Variants of a nanobody against an Escherichia coli SIR2 family deacylase

The target was a SIR2 family NAD-dependent protein deacylase from Escherichia coli.

Target sequence: MSEYVELAYAAATSRLCLFTGTGFSKAVSNGEAPTWKELLKKVCSKVHNAKQLEDTLFPDDKPPALSLEEAAQILSLKLNIEGKSIYDEIVDIISPIQLGEDISNIKDFFQKRTFRVITTNYDKLAEYLTGDEEVQSITPGLPIPKYPSKVKIYHVHGSIDSPQNMIVTSEDYFRFINSDTYFSRKLSTMLHENTVAILGYSLSDTNLKAIINDGDAANLLI

Starting nanobody, numbered sequentially along the chain: AVQLQASGGGFVQPGGSLRLSCAASGFPVSLFGMGWFRQAPGKEREFVSAIEAFPDKTYYADSVKGRFTISRDNSKNTVYLQMNSLRAEDTATYYCAASIRPTVQDPSEVDYWGQGTQVTVSS

Every structure and every effect on binding described here was predicted by computation, and none was measured.

The first mutant combined L31V and I100L, and it ranked lower than the starting sequence. In the nanobody, Leu31 of CDR1 had rested against target Leu53, Thr56 and Leu57, and Ile100 of CDR3 against target Leu77 and Lys78. Each also had a backbone hydrogen bond with Lys78. The mutant could not be placed reliably on the target. Both side chains remained hydrophobic, so shape may have mattered, but neither change could be blamed alone.

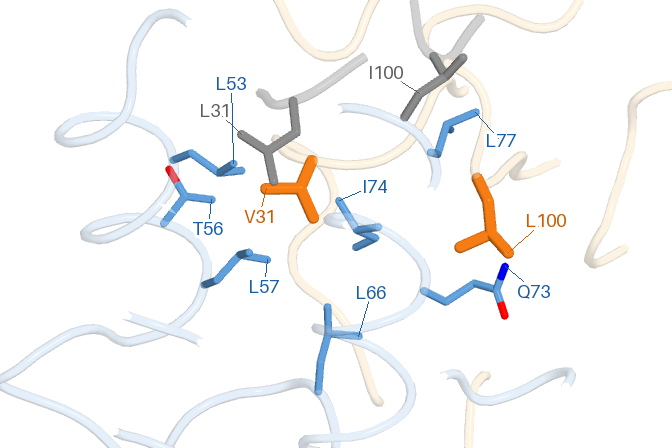
L31V and I100L near target Leu53, Leu57 and Leu77, with old side chains gray, new ones orange and target residues blue. Only one of the repeated predictions is pictured each time, with dashes for its possible hydrogen bonds; the discussion ignores those that don't recur across predictions.

The P28S mutant ranked far lower. Pro28 of CDR1 had lain against target Thr56, and with serine no dependable complex was predicted. Proline offers a nonpolar ring and restricts the backbone, and either property may have been missed.

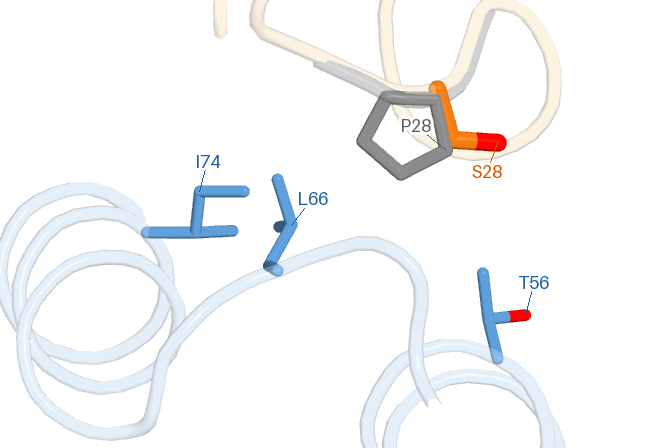
P28S overlaid on the parent's pose, with target Thr56, Leu66 and Ile74.

Together, L31N and F54T were expected to give a much weaker binder. Leu31 had covered the target's Leu53 and Leu57, while Phe54 of CDR2 had met target Asn49 and Gln52. The binding position became uncertain, perhaps because the polar replacements offered less hydrophobic surface to bury.

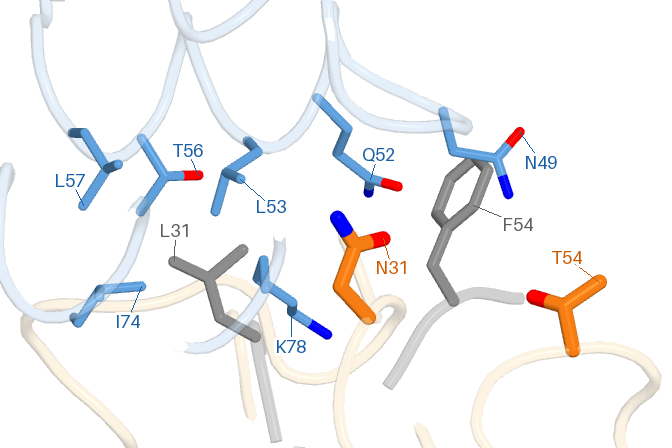
L31N and F54T with target Asn49, Gln52, Leu53 and Leu57.

F27G also ranked far lower. Phe27 of CDR1 had made no consistent contact with the target, so contacts did not explain why the mutant lacked a reliable pose. Glycine may have loosened the loop.

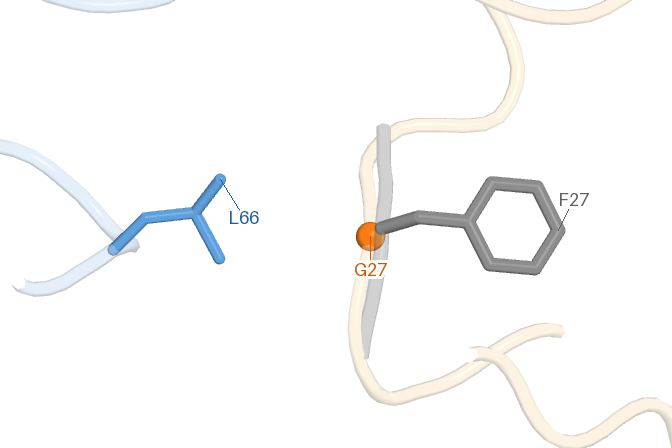
F27G overlaid on the parent's pose, beside target Leu66.

P102D ranked higher and became the parent sequence for subsequent mutants. Pro102 of CDR3 had no regular partner, whereas aspartate grazed target His48. A carboxylate can accept a hydrogen bond from histidine, but with so light a contact, freeing the backbone from proline was also a plausible cause.

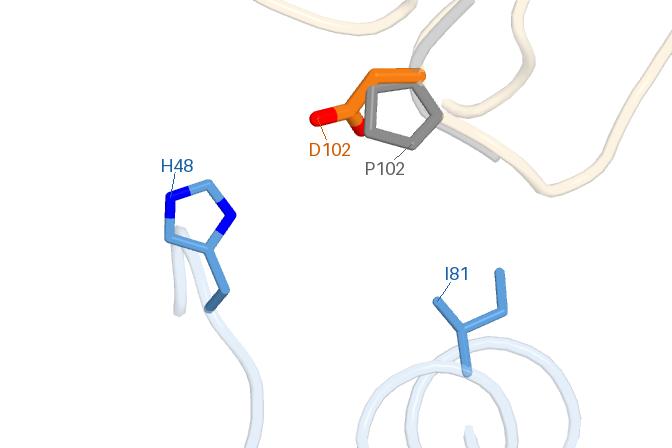
P102D with target His48 and Ile81.

With I100E, the design ranked far below its new parent. The nanobody's Ile100 had nestled among target Leu77, Lys78 and Ile81, and glutamate gave no credible docking. Burying a charge among these largely aliphatic side chains was probably costly, even with a lysine nearby.

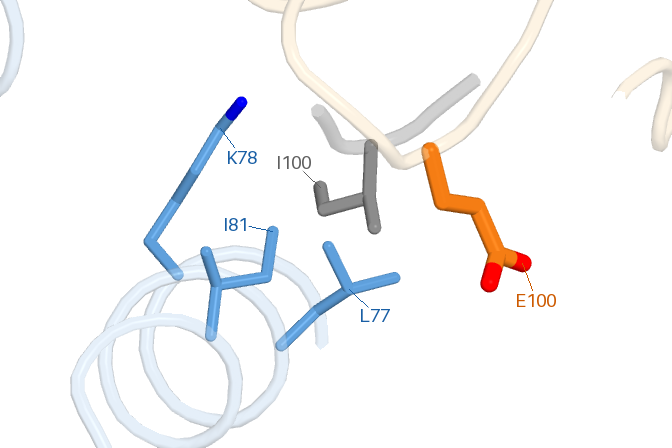
I100E with target Leu77, Lys78 and Ile81.

The mutant carrying L31M and D102H was expected to be a much weaker binder. Flexible methionine replaced the branched leucine facing target Leu53, Thr56 and Leu57, and histidine removed the negative charge near target His48. Either change could have accounted for the poorly defined complex.

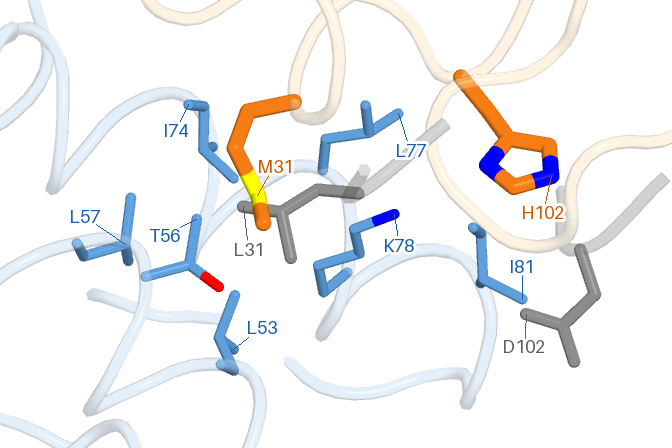
L31M and D102H with target Leu53, Leu57, Lys78 and Ile81.

Pairing P28T with I100L sent the design far lower in rank. In this parent, Pro28 had touched target Thr56, Leu66 and Ile74, and Ile100 had fitted against the target helix bearing Leu77 and Ile81. The mutant's placement was unreliable. This echoed the earlier loss of Pro28, although I100L may have contributed.

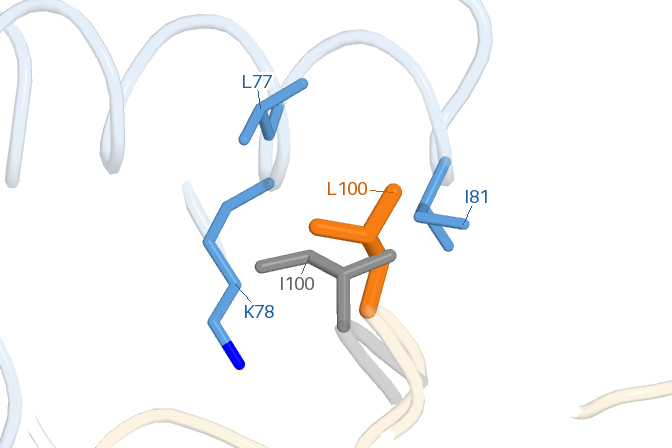
I100L with target Leu77, Lys78 and Ile81.

L31G on its own ranked far lower. It removed the side chain that had contacted target Leu53, Thr56 and Leu57, and no clear binding mode remained. Since glycine can still form backbone hydrogen bonds, the link to target Lys78 probably depended on a side chain to fill the site or steady the loop.

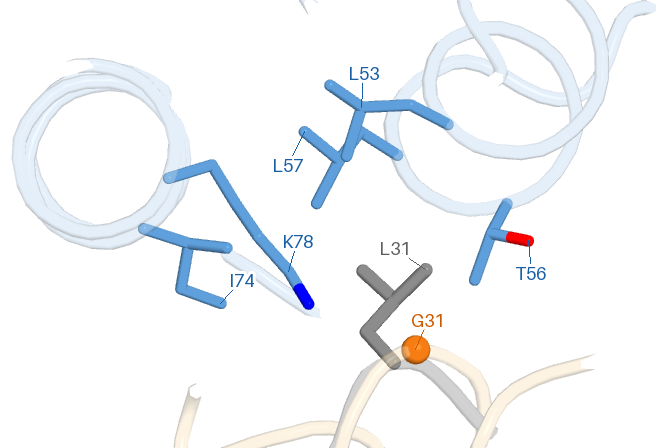
L31G overlaid on the parent's pose, with target Leu53, Thr56, Leu57 and Lys78.

Q105R left the ranking essentially unchanged, and the parent sequence was kept. Neither glutamine nor arginine at this CDR3 position engaged the target consistently, so the added charge apparently had little to act on.

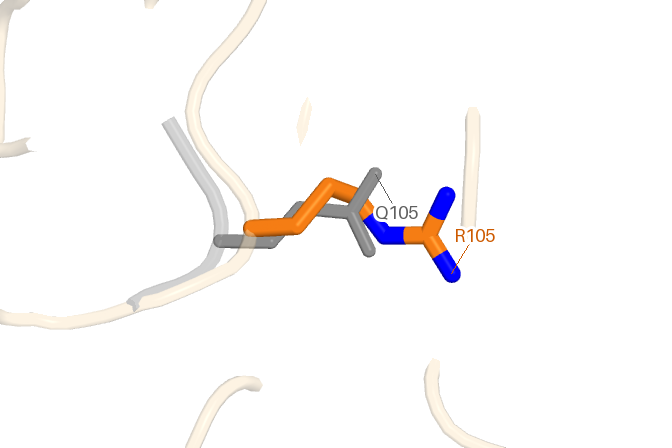
Q105R, with no target residue close enough to be drawn.

A much weaker binder was predicted for R101Y. Arg101 of CDR3 had only brushed target Ile81, yet the tyrosine mutant had no trustworthy pose. That slight contact did not explain so large an effect, though a rigid ring may have fitted the loop poorly.

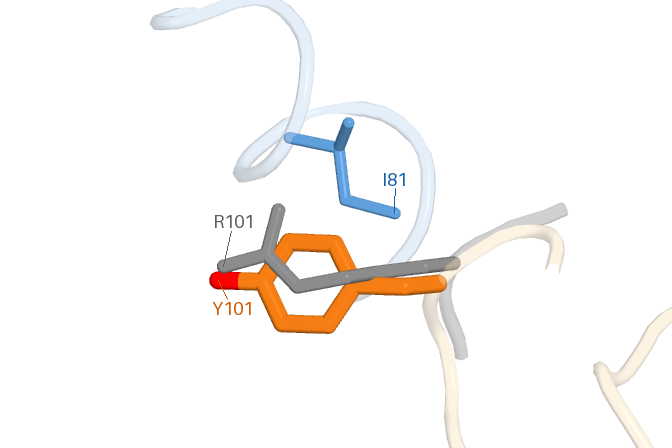
R101Y beside target Ile81.

F27G was then made in the parent containing Asp102, where it ranked higher and was carried forward. Phe27 had skimmed target Leu66 and Ile74, and glycine kept only a light touch on Leu66. Its neighbors shifted: the nanobody's Pro28 gained target Ala65, and its Leu31 and Phe32 gained target Ile74, although Leu31 lost target Leu53. The same change thus had opposite effects in two backgrounds. Possibly Asp102 anchored the complex well enough for a more flexible CDR1 to settle against the target.

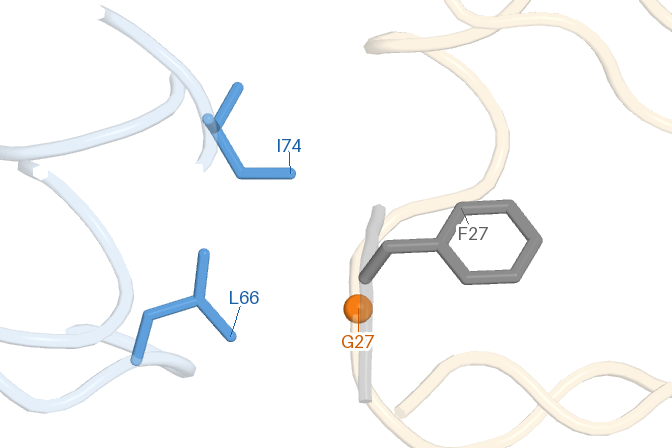
F27G with target Leu66 and Ile74.

D102L ranked far lower than this parent. The nanobody's Asp102 had by now come to lie against target His48 and hydrogen bond to it. A leucine side chain cannot make that bond, and the mutant was not placed with confidence. The result suggested that aspartate's polar chemistry mattered beyond the mere removal of proline.

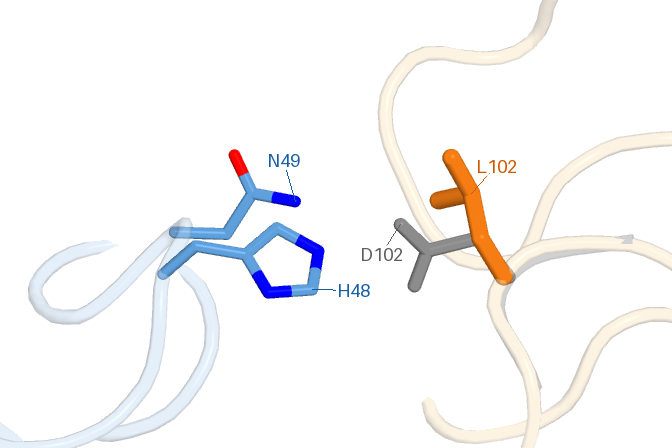
D102L overlaid on the parent's pose, with target His48 and Asn49.

The combination of G27W and P55E was expected to be a stronger binder, and both changes entered the parent sequence. Where glycine had scarcely reached target Leu66, Trp27 spread across Leu66, Gln73, Ile74 and Leu77 and formed a hydrogen bond to target Glu70. Tryptophan suits such a site because it joins a broad nonpolar face to a hydrogen bond donor. In CDR2, Glu55 formed a hydrogen bond to target Gln52, where proline had made no lasting contact. These gains apparently outweighed Pro28 leaving target Thr56 and Ala65, and Phe32 leaving target Ile74. The separate worth of each change was not established.

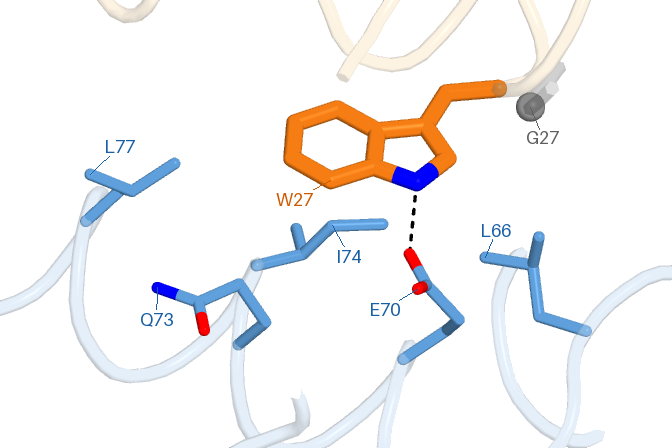
G27W with target Leu66, Glu70, Gln73, Ile74 and Leu77.

The mutant with L31I and Y112D ranked about level with the parent and was not adopted. Ile31 retained target Ile74 and the backbone hydrogen bond to Lys78 but gave up Thr56 and Leu57. In CDR3, Asp112 lost the tyrosine's glancing contact with target Leu77. Meanwhile the nanobody's Pro28 regained target Thr56, perhaps in compensation, and its Trp27 lost target Leu66.

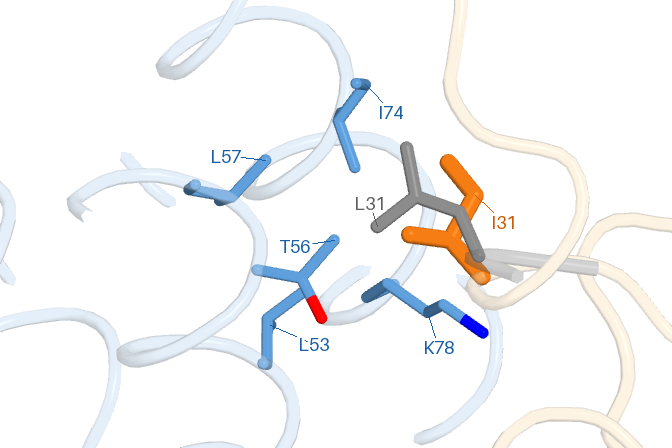
L31I with target Thr56, Leu57, Ile74 and Lys78.

Y112K made no appreciable difference to the rank, so the parent stood. Lysine dropped the marginal contact with target Leu77, and Pro28 again picked up target Thr56. With either charge tolerated, nanobody position 112 appeared peripheral.

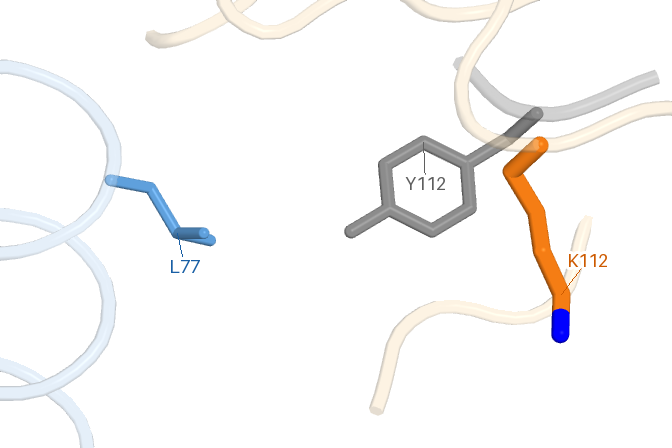
Y112K beside target Leu77.

L31V alone was expected to bind about as well as the parent, and leucine was retained. Like isoleucine, valine held target Ile74 and the backbone hydrogen bond to Lys78 while losing Thr56 and Leu57. Once more Pro28 gained target Thr56 and Trp27 lost target Leu66. The first mutant's decline may therefore have come from I100L, or from a starting interface less able to accommodate valine.

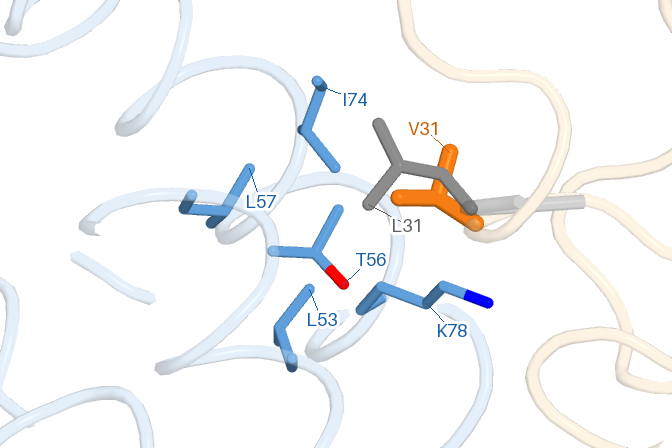
L31V with target Thr56, Leu57, Ile74 and Lys78.

The best design of the series differed from the start by F27W, P55E and P102D. It ranked far higher than the starting sequence, and its interface was predicted with confidence.

Final sequence: AVQLQASGGGFVQPGGSLRLSCAASGWPVSLFGMGWFRQAPGKEREFVSAIEAFEDKTYYADSVKGRFTISRDNSKNTVYLQMNSLRAEDTATYYCAASIRDTVQDPSEVDYWGQGTQVTVSS

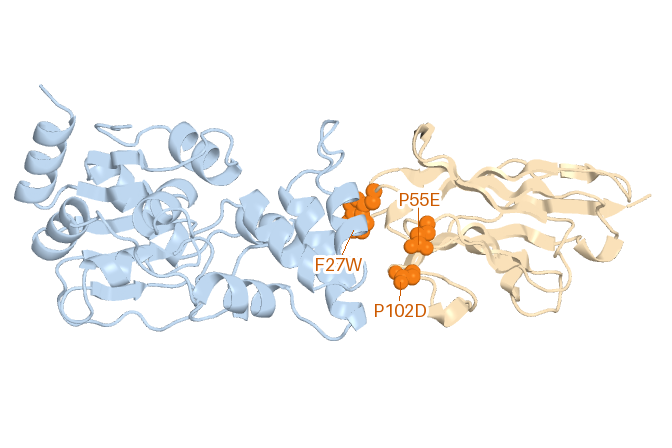
The whole final complex, with the target pale blue, the nanobody pale orange and side chains that differ from the start as orange spheres.

Against this target, the predictions favored a hydrophobic center with polar contacts at its edges. In the center, the nanobody placed a large aromatic residue, Trp27, over target Leu66, Ile74 and Leu77, with a hydrogen bond to Glu70, and kept Pro28 beside it. Position 31 called for a branched aliphatic side chain, with leucine, isoleucine and valine all accepted in the final background. Position 100 was best served by isoleucine against target Leu77 and Ile81, and both positions had backbone hydrogen bonds with target Lys78. At the edges, Phe54 lay against target Asn49, Gln52 and Leu53, and acidic side chains supplied hydrogen bonds: Asp102 to target His48 and Asn49, and Glu55, tested only alongside Trp27, to target Gln52.

The predictions disfavored replacing the nanobody's Pro28 or Asp102, stripping position 31 to glycine, and placing glutamate at 100 or tyrosine at 101. Glycine at 27 helped only once Asp102 was present, while positions 105 and 112 tolerated the charged residues tried.